Side-chain requirements of a nanobody against a Kurthia glyoxalase-family protein

The site considered here, on a glyoxalase/fosfomycin resistance/dioxygenase domain-containing protein from Kurthia, poses a mixed chemical problem. A helix presents aromatic and aliphatic side chains among charged and polar ones, and the adjoining strands carry charges of both signs. A binder has to cover the nonpolar surface while compensating the polar groups it removes from water.

Target sequence: MSPMQNSEKEILVSDLELSVDYYSTILGIQGEGSKFVDEKKKFVIHLKQATDVTEIHPKKLQPELYVCVDTVEELYSMYLTYRNNGALFAFNPRDTYEEGIRFKEFAIRDLDGYVIAFKTTLSKENQAVH

Starting binder, a 118-residue nanobody (VHH): EVQLVESGGGLVQPGGSLRLSCTASGMISEILAMGWYRQAPGNQRELAATIFDDGSTDYADSVKGRFTISRDKNTVYLQMNSLKPEDTAVYYCHLLIAETPYSVATYWGQGTQVTVSS

Predicted structure:
Amino acid sequence: MSPMQNSEKEILVSDLELSVDYYSTILGIQGEGSKFVDEKKKFVIHLKQATDVTEIHPKKLQPELYVCVDTVEELYSMYLTYRNNGALFAFNPRDTYEEGIRFKEFAIRDLDGYVIAFKTTLSKENQAVH
Amino acid sequence: EVQLVESGGGLVQPGGSLRLSCTASGMISEILAMGWYRQAPGNQRELAATIFDDGSTDYADSVKGRFTISRDKNTVYLQMNSLKPEDTAVYYCHLLIAETPYSVATYWGQGTQVTVSS
């Protein structure tokens, strides 16, 4: 069983056909119909047509999905690819912190405002700043 | 045809200081990060310090509080204070650039020897 044990997300979108096109062409994620799978980054996204626009509620304070990347080089390579493809960005590479761990992180946005973040671990900050 | 010119290495007593510099020249489009890695005899090359295009920095735990990285355009500096014998290594300038709109490239300097010995 190859479960979607890392990240699997169902996303309600305003225009399924446009979103499918965006995910496949701009984000370059392999897909079948409205299902998008990135086996290297271990995530699955199911796009589904919302029946009413009020069902579209992207999170305000955090991404819908976090994708961990092994190296800074890989992170920037993905960033450049998305930037050149014309992806919408929530933010460019910057430092972020979560549970005392420091990351280099960027985030892209889909057509309805759903956010996918990509991050890689950095060294901890200097303790002398206390 | 990117070229990295390093300077500032040498022999110093424990507790001493050195300042390394590295200037990138040639066909340089967009610098994403610059810094230094180091390699002691018998070891793998490992991070010492990196500075990113947004000004943020990353240091190996072993050098935090003693080393300070800074950048001025295409030149990166490493101020090394309170040097210890275990800091003895070849220090390699490291450059990460957006070589094309879709790809990154990594360039390395030829290395500069730092020796800390009493």

None of these binders has been made or assayed, and all structures and binding effects are computed. Numbering is sequential along each chain and follows no antibody scheme.

In the starting model, binder Leu32, Phe52 and Val104 lie against target Tyr76, while binder Glu30, Asp54 and Asp58 pair with target Arg83, Lys104 and Arg102, respectively. Each trial is compared with the parent sequence, meaning the best design up to that point.

Trial 1. By the model's reckoning, the Ser56→Leu variant is a far weaker binder than the parent sequence. Ser56, in CDR2, hydrogen-bonds to target Asp95 and Lys104, whereas the variant cannot be placed reliably on the target. A bulky nonpolar side chain is plausibly a poor fit beside these charged groups. Serine is retained.

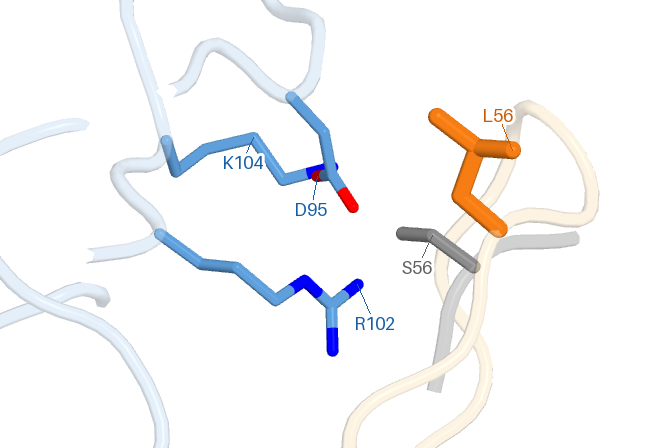
Binder Ser56→Leu, with the old side chain in gray, the new one in orange, and target Asp95, Arg102 and Lys104 in blue. Each close-up shows one of several predicted models, with close polar atoms joined by dashes; the description keeps to bonds found in a majority of the models.

Trial 2. The predicted effect of Glu30→Trp/Phe52→Tyr on binding is strongly negative. In the parent, Glu30 of CDR1 forms a salt bridge with target Arg83, and Phe52 of CDR2 rests against target Tyr76 and Lys104. No dependable binding geometry emerges for the variant, which is discarded. The lost charge, the bulky indole or the added hydroxyl could each be responsible.

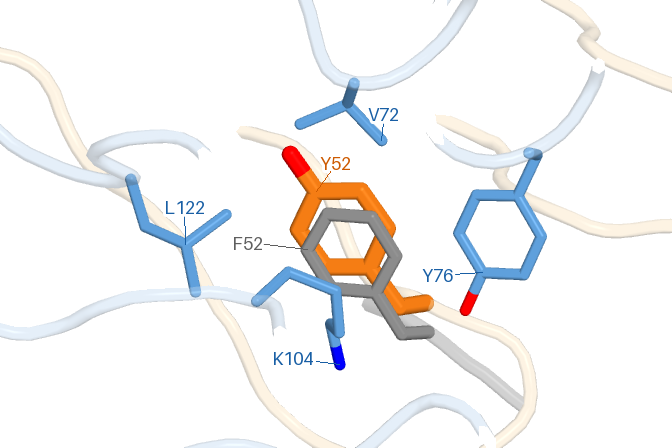
Binder Phe52→Tyr with target Val72, Tyr76, Lys104 and Leu122.

Trial 3. The Asp58→His variant is expected to bind the target much less avidly than the parent sequence. Asp58, in CDR2, pairs with target Arg102, contacts Leu122 and hydrogen-bonds to the backbone and side chain of Ser123. With histidine the model finds no convincing complex, perhaps because a larger, mostly neutral ring fits this polar niche poorly. Aspartate stays.

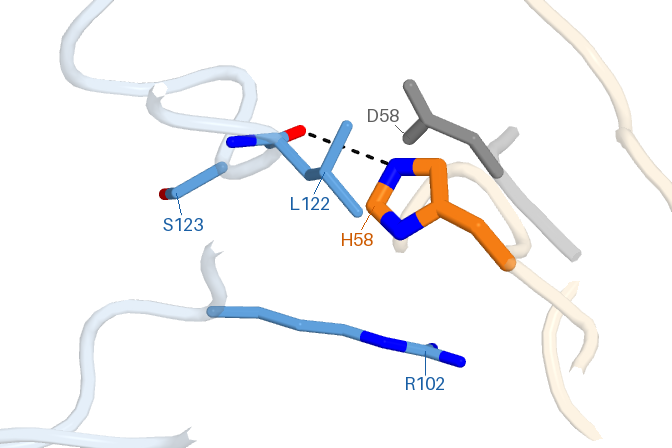
Binder Asp58→His with target Arg102, Leu122 and Ser123.

Trial 4. The model rates the His94→Lys variant a stronger binder than the parent sequence. His94, at the base of CDR3, only grazes target Glu73, whereas lysine forms a salt bridge with it. Greater reach and a full positive charge probably account for the gain. The mutation is carried forward.

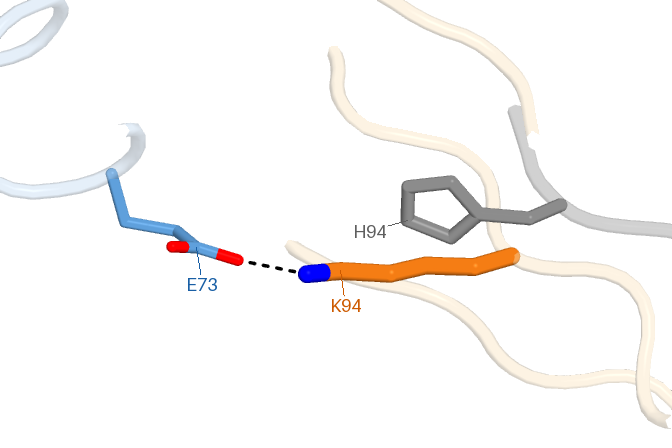
Binder His94→Lys with target Glu73.

Trial 5. The computed effect of Phe52→Thr/Asp54→Tyr on binding is strongly negative. In the parent CDR2, Phe52 nestles among target Val72, Tyr76, Lys104 and Leu122, and Asp54 pairs with Lys104. Thr52 merely brushes target Tyr76 and Pro93, while Tyr54 hydrogen-bonds to target Tyr79 and leans on Asn92. The binder shifts, losing the hydrogen bonds from its Ser56 to target Asp95 and Lys104 and from its Thr57 backbone to target Arg102. Binder Leu32 gains contact with target Leu80, but binder Asp58 comes against the like-charged target Asp95. The new contacts appear to be poor compensation, although neither mutation can be blamed separately. Neither is kept.

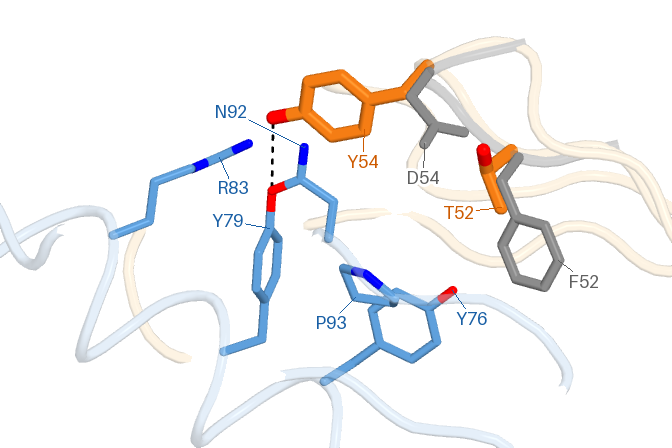
Binder Phe52→Thr/Asp54→Tyr, with the old binder laid onto the new pose, beside target Tyr76, Tyr79, Arg83, Asn92 and Pro93.

Trial 6. The Ala33→Met/Ala98→Pro variant is predicted to bind more avidly than the parent sequence. Residue 33, in CDR1, has no persistent target contact before or after, and residue 98, in CDR3, lies against target Leu80 in both forms. Elsewhere, binder Asp53 gains a hydrogen bond to target Tyr76, binder Leu96 settles against the same tyrosine, and binder Lys64 is no longer close to the like-charged target Arg102. Proline may stiffen the loop and methionine may adjust internal packing, but their contributions are not separated. Both are carried forward.

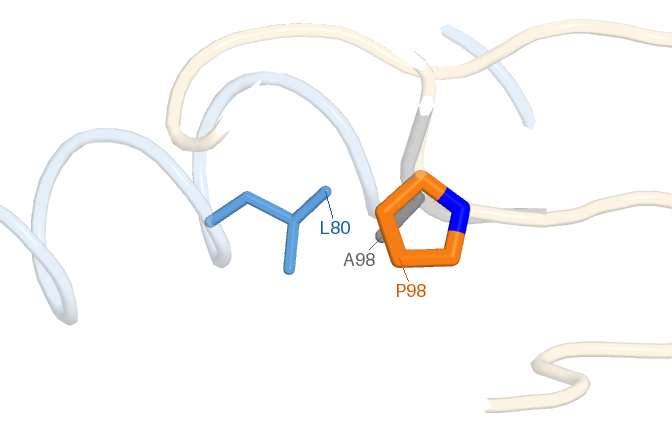
Binder Ala98→Pro with target Leu80.

Trial 7. As modelled, the Tyr59→Gln variant is about as good a binder as the parent sequence. Either side chain at this CDR2 position makes only glancing contact with target Ser123, suggesting that the ring contributes little to the interface. The parent is unchanged.

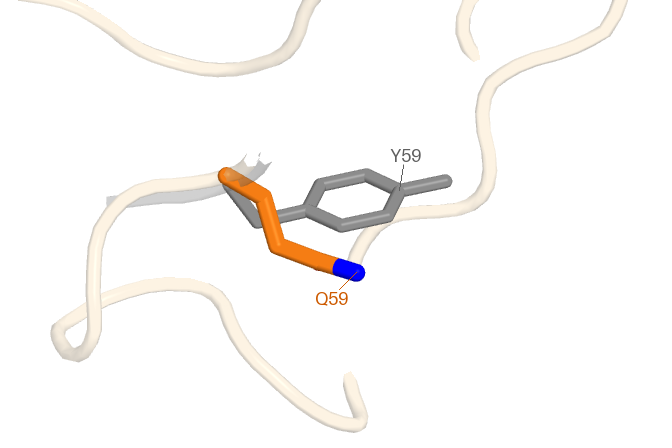
Binder Tyr59→Gln, with no target residue close enough to be drawn.

Trial 8. The predicted effect of Ser56→Asn on binding is roughly neutral. Asparagine rests against target Asp95 but lacks the serine's hydrogen bonds to Asp95 and Lys104, and binder Asp58 loses its packing against target Ser123. Those bonds seem dispensable in this parent, so the earlier leucine result may reflect nonpolar bulk more than a missing hydroxyl. The mutation is not adopted.

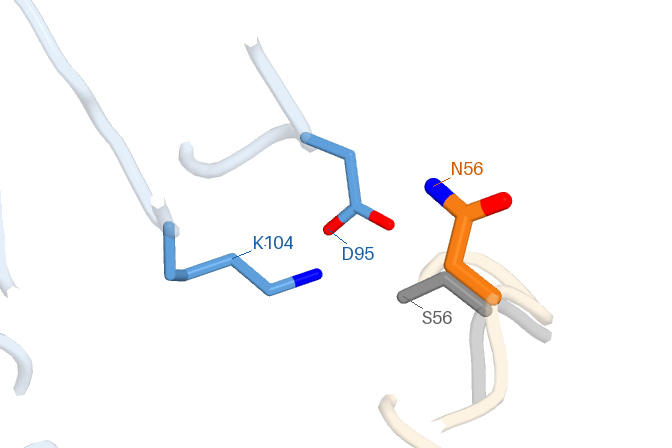
Binder Ser56→Asn with target Asp95 and Lys104.

Trial 9. The Tyr59→Trp variant is expected to bind about as well as the parent sequence. A marginal contact with target Ser123 gives way to an equally marginal one with Arg102. Together with the glutamine result, this suggests a tolerant position at the rim of the interface. Tyrosine remains.

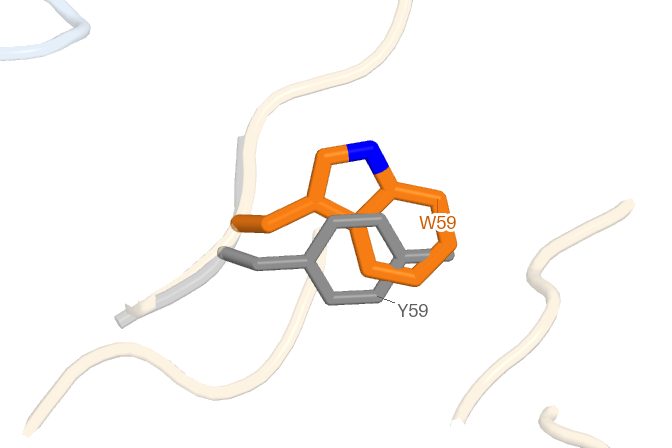
Binder Tyr59→Trp, with no target residue near enough to appear.

Trial 10. By the model's reckoning, the Asp53→Gln variant is a stronger binder than the parent sequence. Asp53, in CDR2, hydrogen-bonds to target Tyr76, whereas glutamine has no lasting target contact, so the contacts do not explain the gain. One possibility is that a neutral amide costs less to desolvate than a carboxylate. The mutation is carried forward.

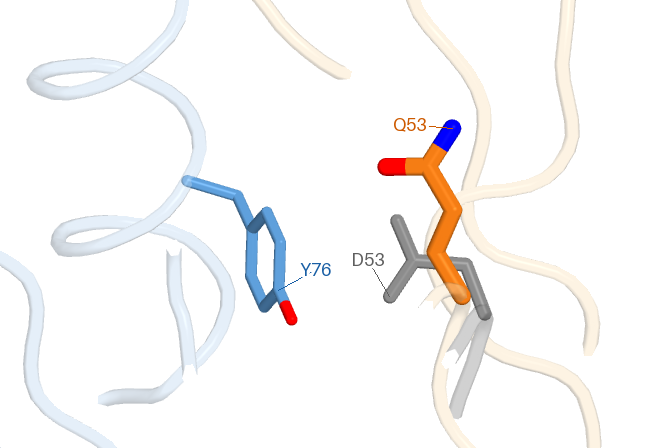
Binder Asp53→Gln with target Tyr76.

Trial 11. The computed effect of Ser56→Ala on binding is essentially neutral. Hydrogen bonds to target Asp95 and Lys104 are reduced to faint contacts. This agrees with the asparagine result and suggests that a small or polar side chain is sufficient here. The parent keeps its serine.

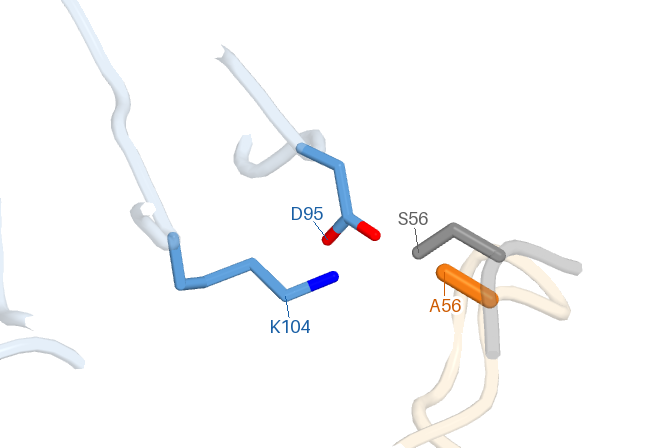
Binder Ser56→Ala with target Asp95 and Lys104.

Trial 12. The Thr100→Val variant is predicted to bind less avidly than the parent sequence. Thr100, in CDR3, only skims target Leu80, and valine makes no consistent contact. However, binder Pro101 loses its packing against target Asn84, and the backbone of binder Tyr102 loses its hydrogen bond to target Ser77. Since valine resembles threonine in shape, the hydroxyl may help hold the loop in its binding conformation. Threonine is retained.

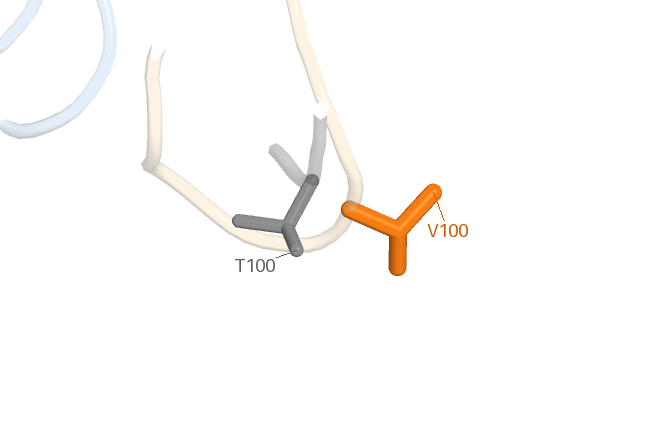
Binder Thr100→Val, with no target residue within drawing distance.

Trial 13. The model rates the Pro101→Leu variant about as good a binder as the parent sequence. Both residues lie against target Asn84, so this CDR3 contact apparently does not depend on the proline ring. The mutation is not taken up.

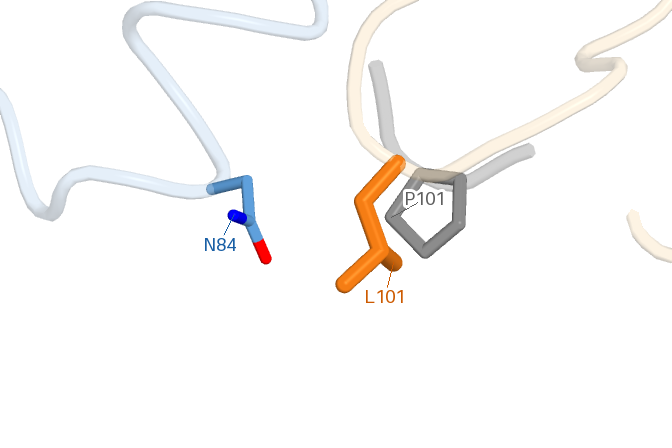
Binder Pro101→Leu with target Asn84.

Trial 14. The predicted effect of Glu30→Gln/Ser56→Pro on binding is strongly negative. The mutations remove the charge that pairs with target Arg83 and the hydroxyl that bonds to target Asp95 and Lys104, and the variant has no well-defined placement on the target. Loss of the hydroxyl is tolerated in other trials, which points to the missing charge, distortion of CDR2 by proline, or both. The variant is discarded.

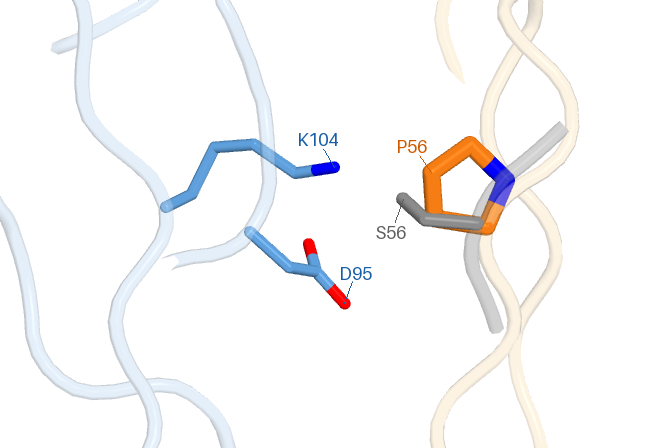
Binder Ser56→Pro with target Asp95 and Lys104.

Trial 15. The Glu30→Tyr variant is expected to bind far less avidly than the parent sequence. The salt bridge to target Arg83 disappears, and tyrosine finds no stable partner. Binder Gln53 gains packing and a hydrogen bond with target Tyr76, plus a hydrogen bond to the backbone of target Pro93, without offsetting the loss. This single mutation suggests that the ion pair matters, consistent with both double mutants that replace Glu30. Glutamate stays.

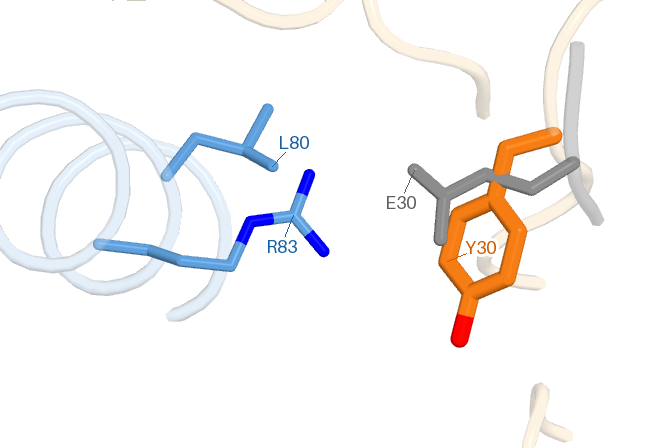
Binder Glu30→Tyr with target Leu80 and Arg83.

Trial 16. As modelled, the Asp58→Thr variant is about as good a binder as the parent sequence. Threonine gives up the salt bridge to target Arg102 and the hydrogen bonds to Ser123, making only light contact with Arg102 and Leu122. Binder Tyr37 and Trp108 gain packing against target Val129, which may compensate. Charge loss alone is therefore unlikely to explain the histidine result, and size may matter more, although the two trials have different parents. The mutation is not adopted.

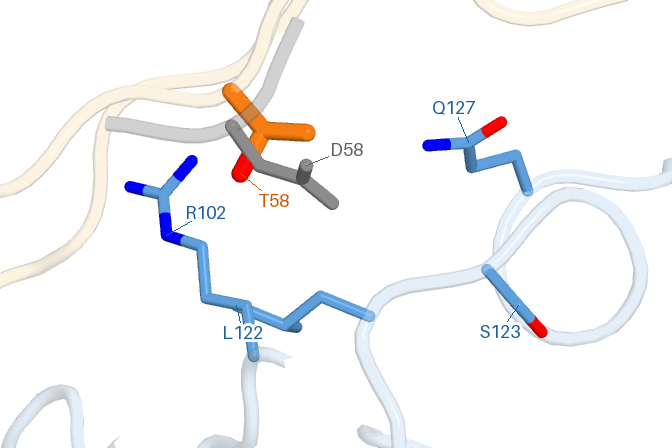
Binder Asp58→Thr with target Arg102, Leu122, Ser123 and Gln127.

The best design overall is Ala33→Met/Asp53→Gln/His94→Lys/Ala98→Pro, reached in trial 10. It is predicted to bind far better than the starting nanobody, and its interface is modelled with moderate confidence.

Final sequence: EVQLVESGGGLVQPGGSLRLSCTASGMISEILMMGWYRQAPGNQRELAATIFQDGSTDYADSVKGRFTISRDKNTVYLQMNSLKPEDTAVYYCKLLIPETPYSVATYWGQGTQVTVSS

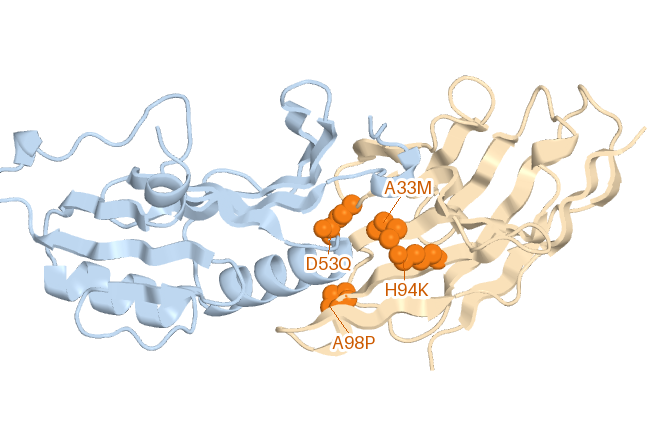
The whole final complex, with the target in pale blue, the binder in pale orange and the side chains that differ from the start as orange spheres.

The predictions favor a binder that covers the target helix with nonpolar side chains and matches the flanking charges. Binder Leu32, Phe52, Leu96 and Val104 surround target Tyr76, binder Pro98 covers target Leu80, and binder Pro101 and Tyr102 meet target Asn84, with the Tyr102 backbone bonding to target Ser77 and Thr81. The best-supported charges are binder Glu30 opposite target Arg83 and binder Lys94 opposite target Glu73. The aromatic Phe52 and the acidic Asp54, which faces target Lys104, are supported only as a pair, as are Met33 and Pro98.

Elsewhere on the binder, the predictions favor glutamine over aspartate at 53, threonine over valine at 100, a small or polar residue at 56 and a compact polar one at 58. Positions 59 and 101 accept the substitutions tried. The changes to avoid, on the same computed evidence, are replacing Glu30, exchanging Phe52 and Asp54 together for threonine and tyrosine, and placing leucine at 56 or histidine at 58, where CDR2 meets the target's charged strands.